Side-chain swaps in a nanobody against a Bacillus IDEAL domain-containing protein

The target is an IDEAL domain-containing protein from Bacillus.

Target sequence: MKEKPSYSDIHNGRAKINKQQTDNVNLYVQMLLDEILIKARVKKLIVDIDHALDQRDYSSFQRLSKEYKQLMDG

Starting nanobody (VHH), numbered sequentially along the chain: QVQLVETGGGLVQPGGSLKLSCAASGSTSNIKVMGWYRQAPGKQRELVATMFKDGPIESEDSVKGRFTISRDNAKNTVYLQMNSLKPEDTAVYYCNAYSLSDRLYEYWGQGTQVTVSS

Predicted complex (target, then binder):
Amino acid sequence: MKEKPSYSDIHNGRAKINKQQTDNVNLYVQMLLDEILIKARVKKLIVDIDHALDQRDYSSFQRLSKEYKQLMDG
Amino acid sequence: QVQLVETGGGLVQPGGSLKLSCAASGSTSNIKVMGWYRQAPGKQRELVATMFKDGPIESEDSVKGRFTISRDNAKNTVYLQMNSLKPEDTAVYYCNAYSLSDRLYEYWGQGTQVTVSS
Repeated sequence: MKEKPSYSDIHNGRAKINKQQTDNVNLYVQMLLDEILIKARVKKLIVDIDHALDQRDYSSFQRLSKEYKQLMDG
Repeated sequence: QVQLVETGGGLVQPGGSLKLSCAASGSTSNIKVMGWYRQAPGKQRELVATMFKDGPIESEDSVKGRFTISRDNAKNTVYLQMNSLKPEDTAVYYCNAYSLSDRLYEYWGQGTQVTVSS
């Protein structure tokens, strides 16, 4: 007597595909959010660096420039 | 791109003077800070003096009163006047510049040797 694929087996296969699609979308969304956050930090750093230059605040400029380099280097 | 070229290094006796020059060329309109660093053998590179484009001077306490940074905006050149030189001032002196636009860019010259010795 051949055992037919159960409803559970079909749903497990479909659920596995749906879980992989969900995992892939979650990874993609997380990568997009990380990129947006990094870009926002870079924009804020540039504004803060420009402010430190306007105030002639070398210690703040040094600290912010170091943070900028670390963020851009990775 | 910005290129920095240092000149004016050499051998000098203690108590003597040297004037270093750093000429900036290329896309210089966004340069905000220029300065001088030095690195003695076996030591980390250290700030000597820095100058905001339109502003005051920052310098290390160990050189305060002996070294003066100045600039010629028409030539995009900064100078380091070094007076009352001591053997401990012996180092390679590097020009540094920061340019700010949509990004922060940092530029270094190749350095010029200053040797203070009898």

All structures and effects on binding are computed rather than measured, with each outcome reflecting how a structure prediction model rates the interface.

Step 1. The swap Y98→L in CDR3 is expected to reduce affinity relative to the starting design. Both side chains rest against target F61, but with leucine three other contacts disappear: binder T50 with target Y58, binder F52 with target R56, and binder L100 with target L53. Binder F52 newly reaches target F61. The broad tyrosine ring may help seat the surrounding residues, and the starting design remains the current lead.

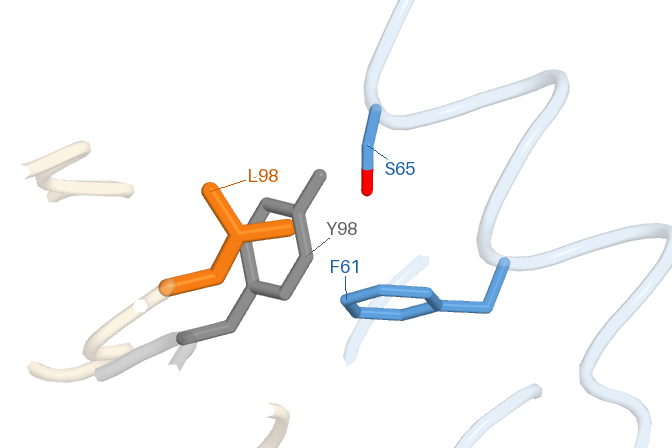
Y98→L beside target F61 and S65, with the old side chain in gray, the new one in orange and target residues in blue. Here and below, any dashes link polar atoms that lie close in one sampled model; the text goes by what most predictions agree on, which may be fewer bonds.

Step 2. With D54→E in CDR2, predicted affinity is essentially unchanged. Either acid forms a backbone hydrogen bond to target R56, an interaction that need not depend on side-chain length. Binder V33 picks up contacts with target L53 and Y58 to no evident benefit, and the swap is not kept.

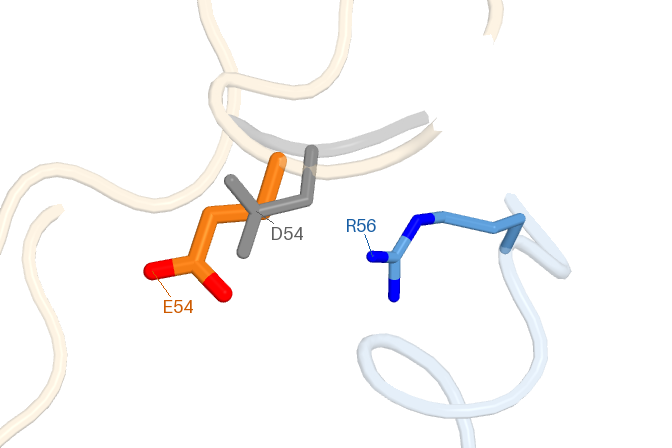
Binder D54→E next to target R56.

Step 3. L104→S in CDR3 is expected to reduce affinity sharply. The leucine lies against target I49, F61, S65 and Y68 and makes a backbone hydrogen bond to Y68. The serine variant cannot be placed reliably on the target, so its contacts are unknown. A small polar side chain is probably a poor cover for this largely hydrophobic helical surface.

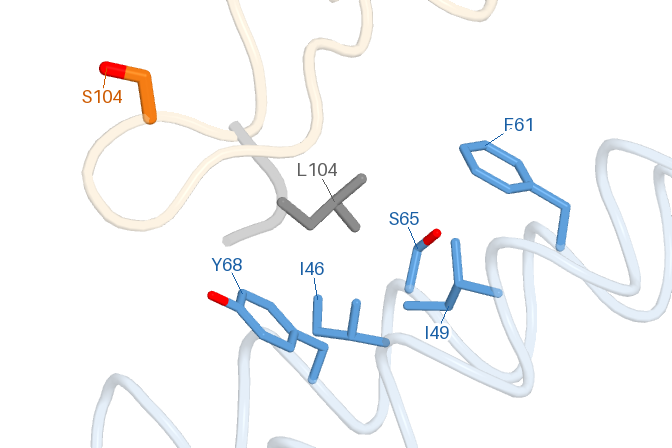
L104→S laid onto the earlier design's pose, with target I46, I49, F61, S65 and Y68.

Step 4. The pair F52→Y + Y98→M leaves expected affinity about where it is. In CDR2, F52 touches target L53, R56 and Y58, whereas tyrosine here keeps only L53. Methionine preserves the contact of position 98 with target F61. Binder D54 also loses its hydrogen bond to target R56, and binder L100 and L104 part from target L53 and I49, respectively. The contacts do not explain why these losses are tolerated, and neither swap is retained.

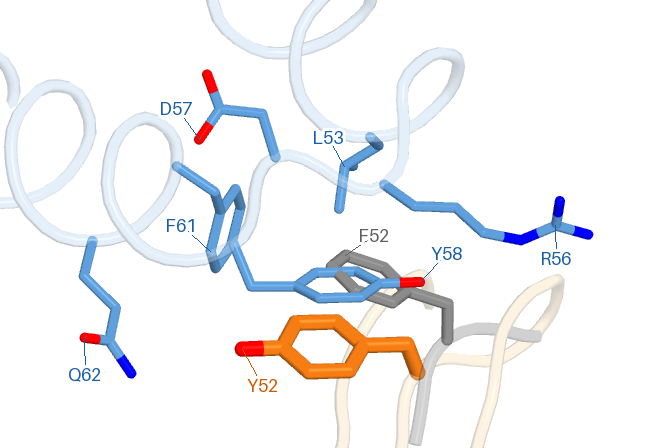
F52→Y among target L53, R56, D57, Y58, F61 and Q62.

Step 5. K32→R in CDR1 is expected to enhance affinity. Lysine only leans on target L53, while arginine keeps that contact and adds salt bridges to target D50 and D54. These acids lie about one helical turn apart, and the ability of the broad guanidinium group to engage both plausibly accounts for the gain in this background. The variant becomes the current lead.

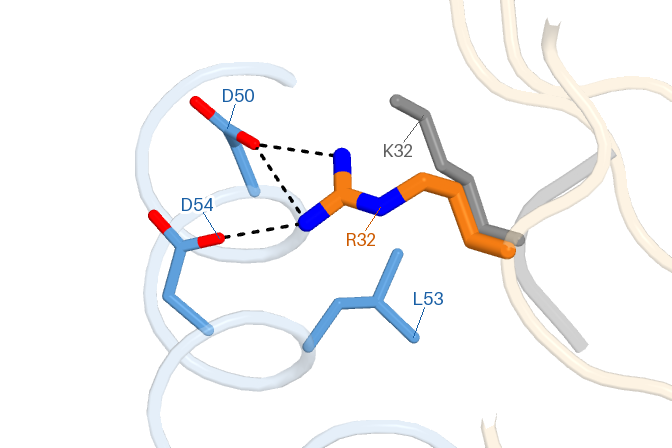
K32→R facing target D50, L53 and D54.

Step 6. Combining R32→H + F52→I is expected to reduce affinity greatly. No dependable binding arrangement emerges for this variant. Histidine is shorter than arginine and mostly uncharged, so it is unlikely to bridge target D50 and D54, and isoleucine lacks the flat ring that lies against target L53, R56 and Y58. Either swap, or both, could be responsible.

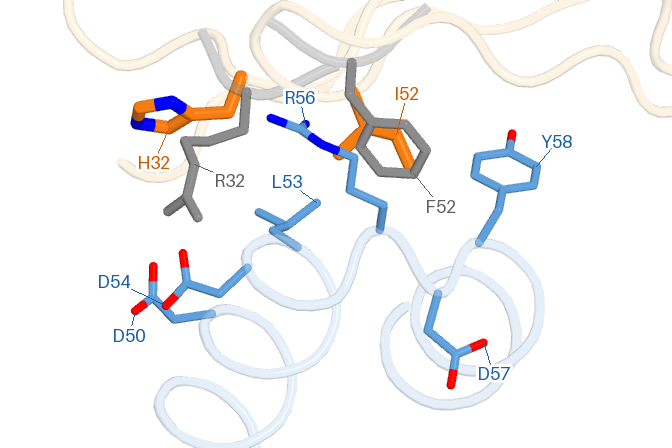
R32→H + F52→I with target D50, L53, D54, R56, D57 and Y58.

Step 7. For E58→Y in binder CDR2, the prediction is reduced affinity. Neither the glutamate nor the tyrosine holds a persistent contact with the target, so the contacts offer no explanation. The current lead keeps its glutamate.

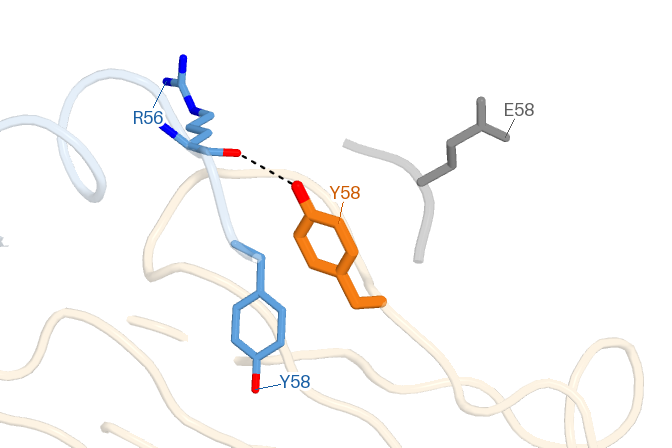
Binder E58→Y near target R56 and Y58, with the old binder laid onto the new pose.

Step 8. L104→A is expected to reduce affinity. Alanine still touches target Y68 and keeps the backbone hydrogen bond to it, but no longer reaches target I49 or S65. A new contact between binder Y98 and target S65 does not make up the difference. This suggests that the nonpolar bulk of leucine contributes something beyond the backbone interaction.

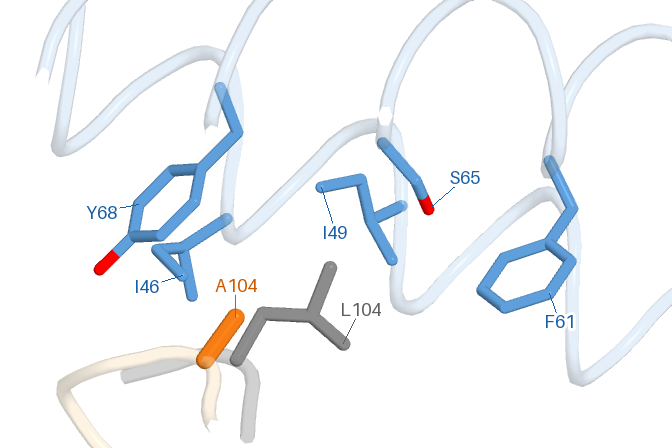
L104→A against target I46, I49, F61, S65 and Y68.

Step 9. Making the swap L104→F reduces predicted affinity. Phenylalanine retains the contacts with target I49, S65 and Y68, including the hydrogen bond, and adds target F61. Elsewhere, binder E106 meets target K69, while binder L100 loses target I46. More contacts are thus not necessarily better, and the larger ring may disturb the fit of the neighbouring part of CDR3. Leucine stays.

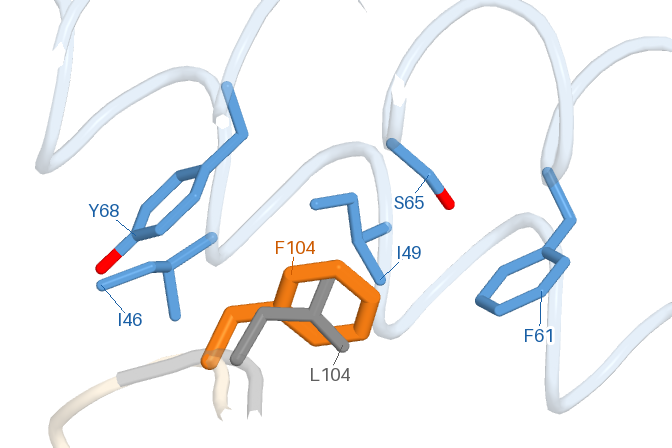
L104→F against target I46, I49, F61, S65 and Y68.

Step 10. D54→S is expected to have little effect on affinity. In the current lead, binder D54 forms both a backbone hydrogen bond and a salt bridge with target R56, and serine keeps only the former. Binder V33 gains target Y58, and binder L104 gains target F61. Either the salt bridge contributes little or these additions offset its loss. The swap is not adopted.

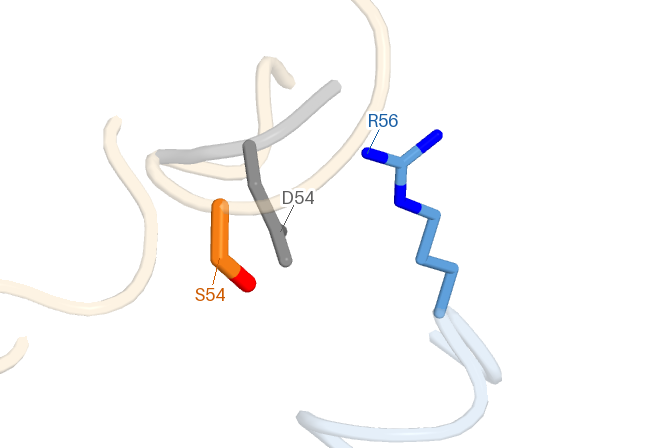
Binder D54→S next to target R56.

Step 11. Together, S101→I + D102→L in CDR3 are expected to reduce affinity. Both original residues only graze target I46. Afterwards, leucine does no more than that and isoleucine has no stable partner, although binder L104 gains target F61. The pair may simply leave hydrophobic groups exposed to solvent or alter the loop's shape, and the two effects are not separated by swap.

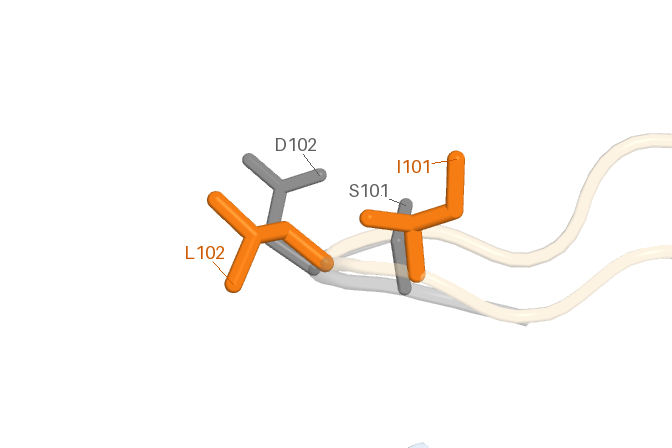
S101→I + D102→L, with no target residue close enough to be drawn.

Step 12. L104→Q brings a large reduction in expected affinity. The leucine contacts target I49, S65 and Y68, whereas the glutamine variant yields no trustworthy model of the complex. Glutamine is close to leucine in size yet fares worse than the much smaller alanine, which points to polarity as the likely problem.

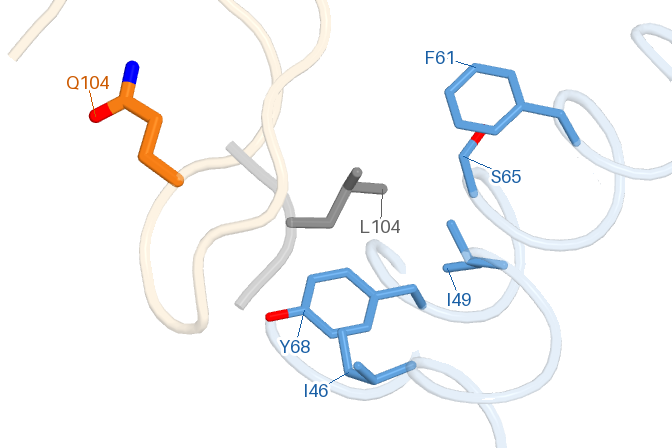
L104→Q laid onto the earlier design's pose, with target I46, I49, F61, S65 and Y68.

Step 13. The combination F52→Y + L104→F is expected to reduce affinity. Tyrosine keeps target L53 and R56 but gives up target Y58. Phenylalanine again adds target F61 to the contacts of position 104, and binder L100 loses target L53. The outcome resembles that of L104→F alone, so it need not imply any cost from the tyrosine.

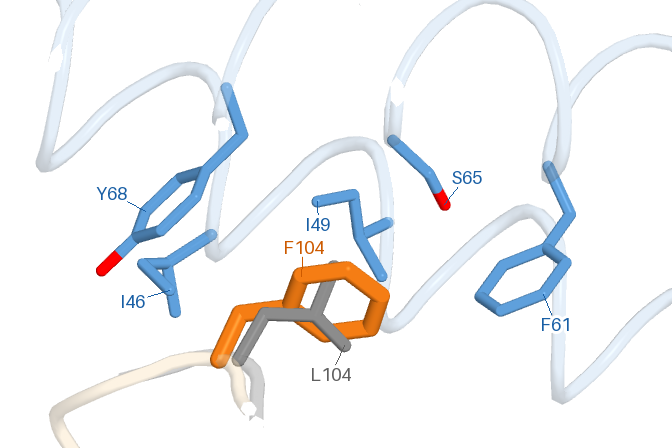
L104→F among target I46, I49, F61, S65 and Y68.

Step 14. Together, V33→L + P56→G are expected to enhance affinity. In CDR1, valine touches target L53 and F61, and the longer leucine extends to target Y58 as well. In CDR2, the proline has no lasting contact in the current lead, while glycine brushes target R56. Binder D54 now also rests against R56, and binder L100 loses target L53. Fuller hydrophobic packing, a more flexible CDR2 or both could underlie the gain. Both swaps join R32 in the current lead.

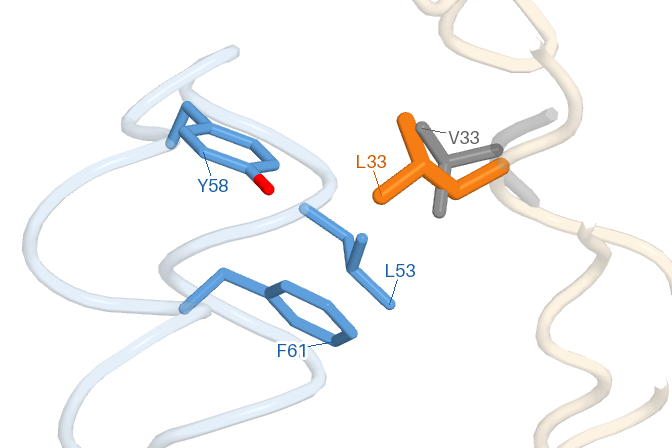
V33→L beside target L53, Y58 and F61.

Step 15. L104→D is expected to reduce affinity severely. Aspartate maintains none of the leucine's contacts with target I49, S65 and Y68, not even the backbone hydrogen bond. Binder L100 trades target I46 for L53, binder Y105 meets target Y68, and binder D54 no longer rests against target R56. Burying a charge on this nonpolar patch is probably too costly, consistent with the results for serine and glutamine.

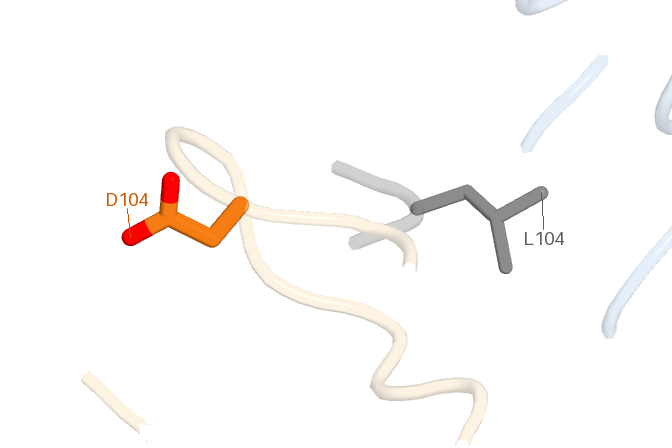
L104→D with the old binder laid onto the new pose and no target residue near enough to be drawn.

Step 16. With R32→K, no appreciable change in affinity is expected. Lysine keeps target L53 but loses the salt bridges to target D50 and D54. The contacts do not explain the contrast with step 5, although the interface may depend less on those bridges once binder L33 and G56 are present. Arginine remains in the current lead.

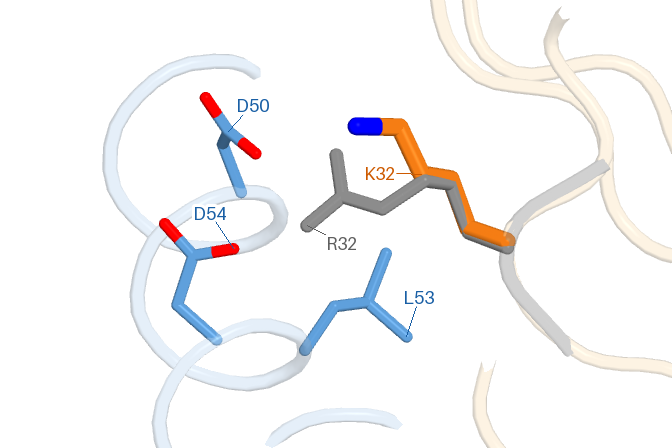
R32→K facing target D50, L53 and D54.

Step 17. G56→D leaves predicted affinity roughly level. Aspartate lies against target R56, which glycine only skims, but no salt bridge appears despite the opposite charges. The tolerance suggests that the special flexibility of glycine is not essential here. The swap is not carried forward.

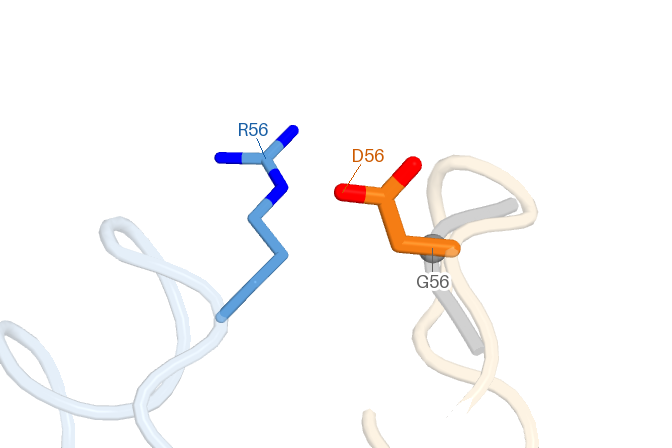
Binder G56→D next to target R56.

Step 18. The pair L33→W + Y98→I is expected to reduce affinity by a wide margin. In the current lead, L33 covers target L53, Y58 and F61, and binder Y98 also touches F61. The variant's position on the target is too uncertain to assign contacts. Tryptophan may crowd this shared surface, and the branched isoleucine may fit it poorly, but neither swap is tested alone.

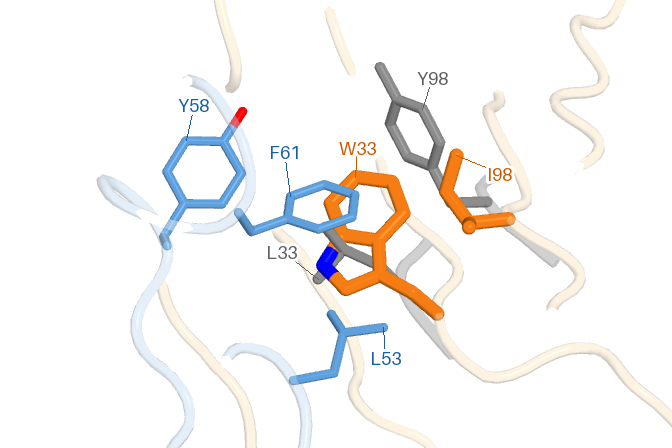
L33→W + Y98→I with target L53, Y58 and F61.

Step 19. On its own, F52→Y is expected to leave affinity much the same. Tyrosine stays against target L53 and R56 and forms hydrogen bonds to the backbone of target R56 and Y58. The ring's packing against target Y58 is lost, as is that of binder D54 against target R56. The polar gains and packing losses may cancel, and phenylalanine is retained.

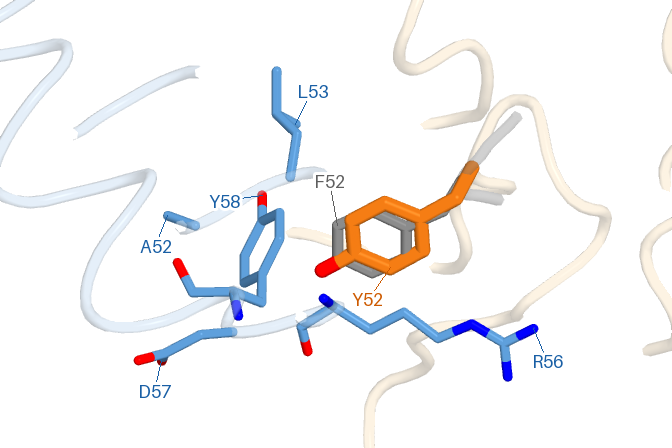
F52→Y among target A52, L53, R56, D57 and Y58.

The best design is the one from step 14, carrying K32→R + V33→L + P56→G. Its interface is modelled with confidence, and the swaps together are expected to enhance affinity greatly over the start.

Final sequence: QVQLVETGGGLVQPGGSLKLSCAASGSTSNIRLMGWYRQAPGKQRELVATMFKDGGIESEDSVKGRFTISRDNAKNTVYLQMNSLKPEDTAVYYCNAYSLSDRLYEYWGQGTQVTVSS

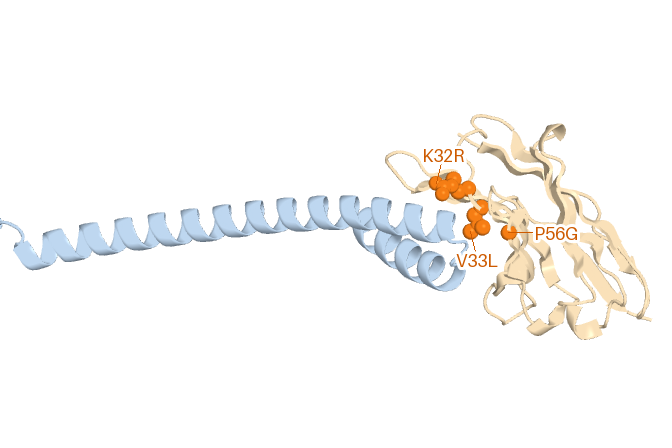
The whole final complex, with the target in pale blue, the binder in pale orange and side chains that differ from the start as orange spheres.

The predictions favor a binder that covers the target's hydrophobic helical face with nonpolar side chains of matching size. Binder position 104 is the clearest case: leucine, set against target I49, S65 and Y68, outperforms both alanine and phenylalanine. Beside it, binder L100 covers target I46, I49 and D50. The patch around target L53, Y58 and F61 suits leucine at binder position 33, whose benefit is seen only together with P56→G, and either phenylalanine or tyrosine at 52. At 98, tyrosine is preferred to leucine, and methionine is tolerated alongside Y52.

Around this core, the predictions favor a long basic side chain at binder position 32, facing target D50 and D54, with arginine better than lysine in the starting background and comparable in the final one. Binder positions 54 and 56, near target R56, are more permissive. In the final model, binder Y37 forms a hydrogen bond to target Y58, binder L47, T50 and E58 lie against the same residue, and binder E106 forms a salt bridge with target K69. Of these binder residues only E58 is varied, and tyrosine there is disfavored. The predictions argue most strongly against polar or charged residues at 104 and the pairs R32→H + F52→I and L33→W + Y98→I, and also against making the peripheral positions 101 and 102 hydrophobic together.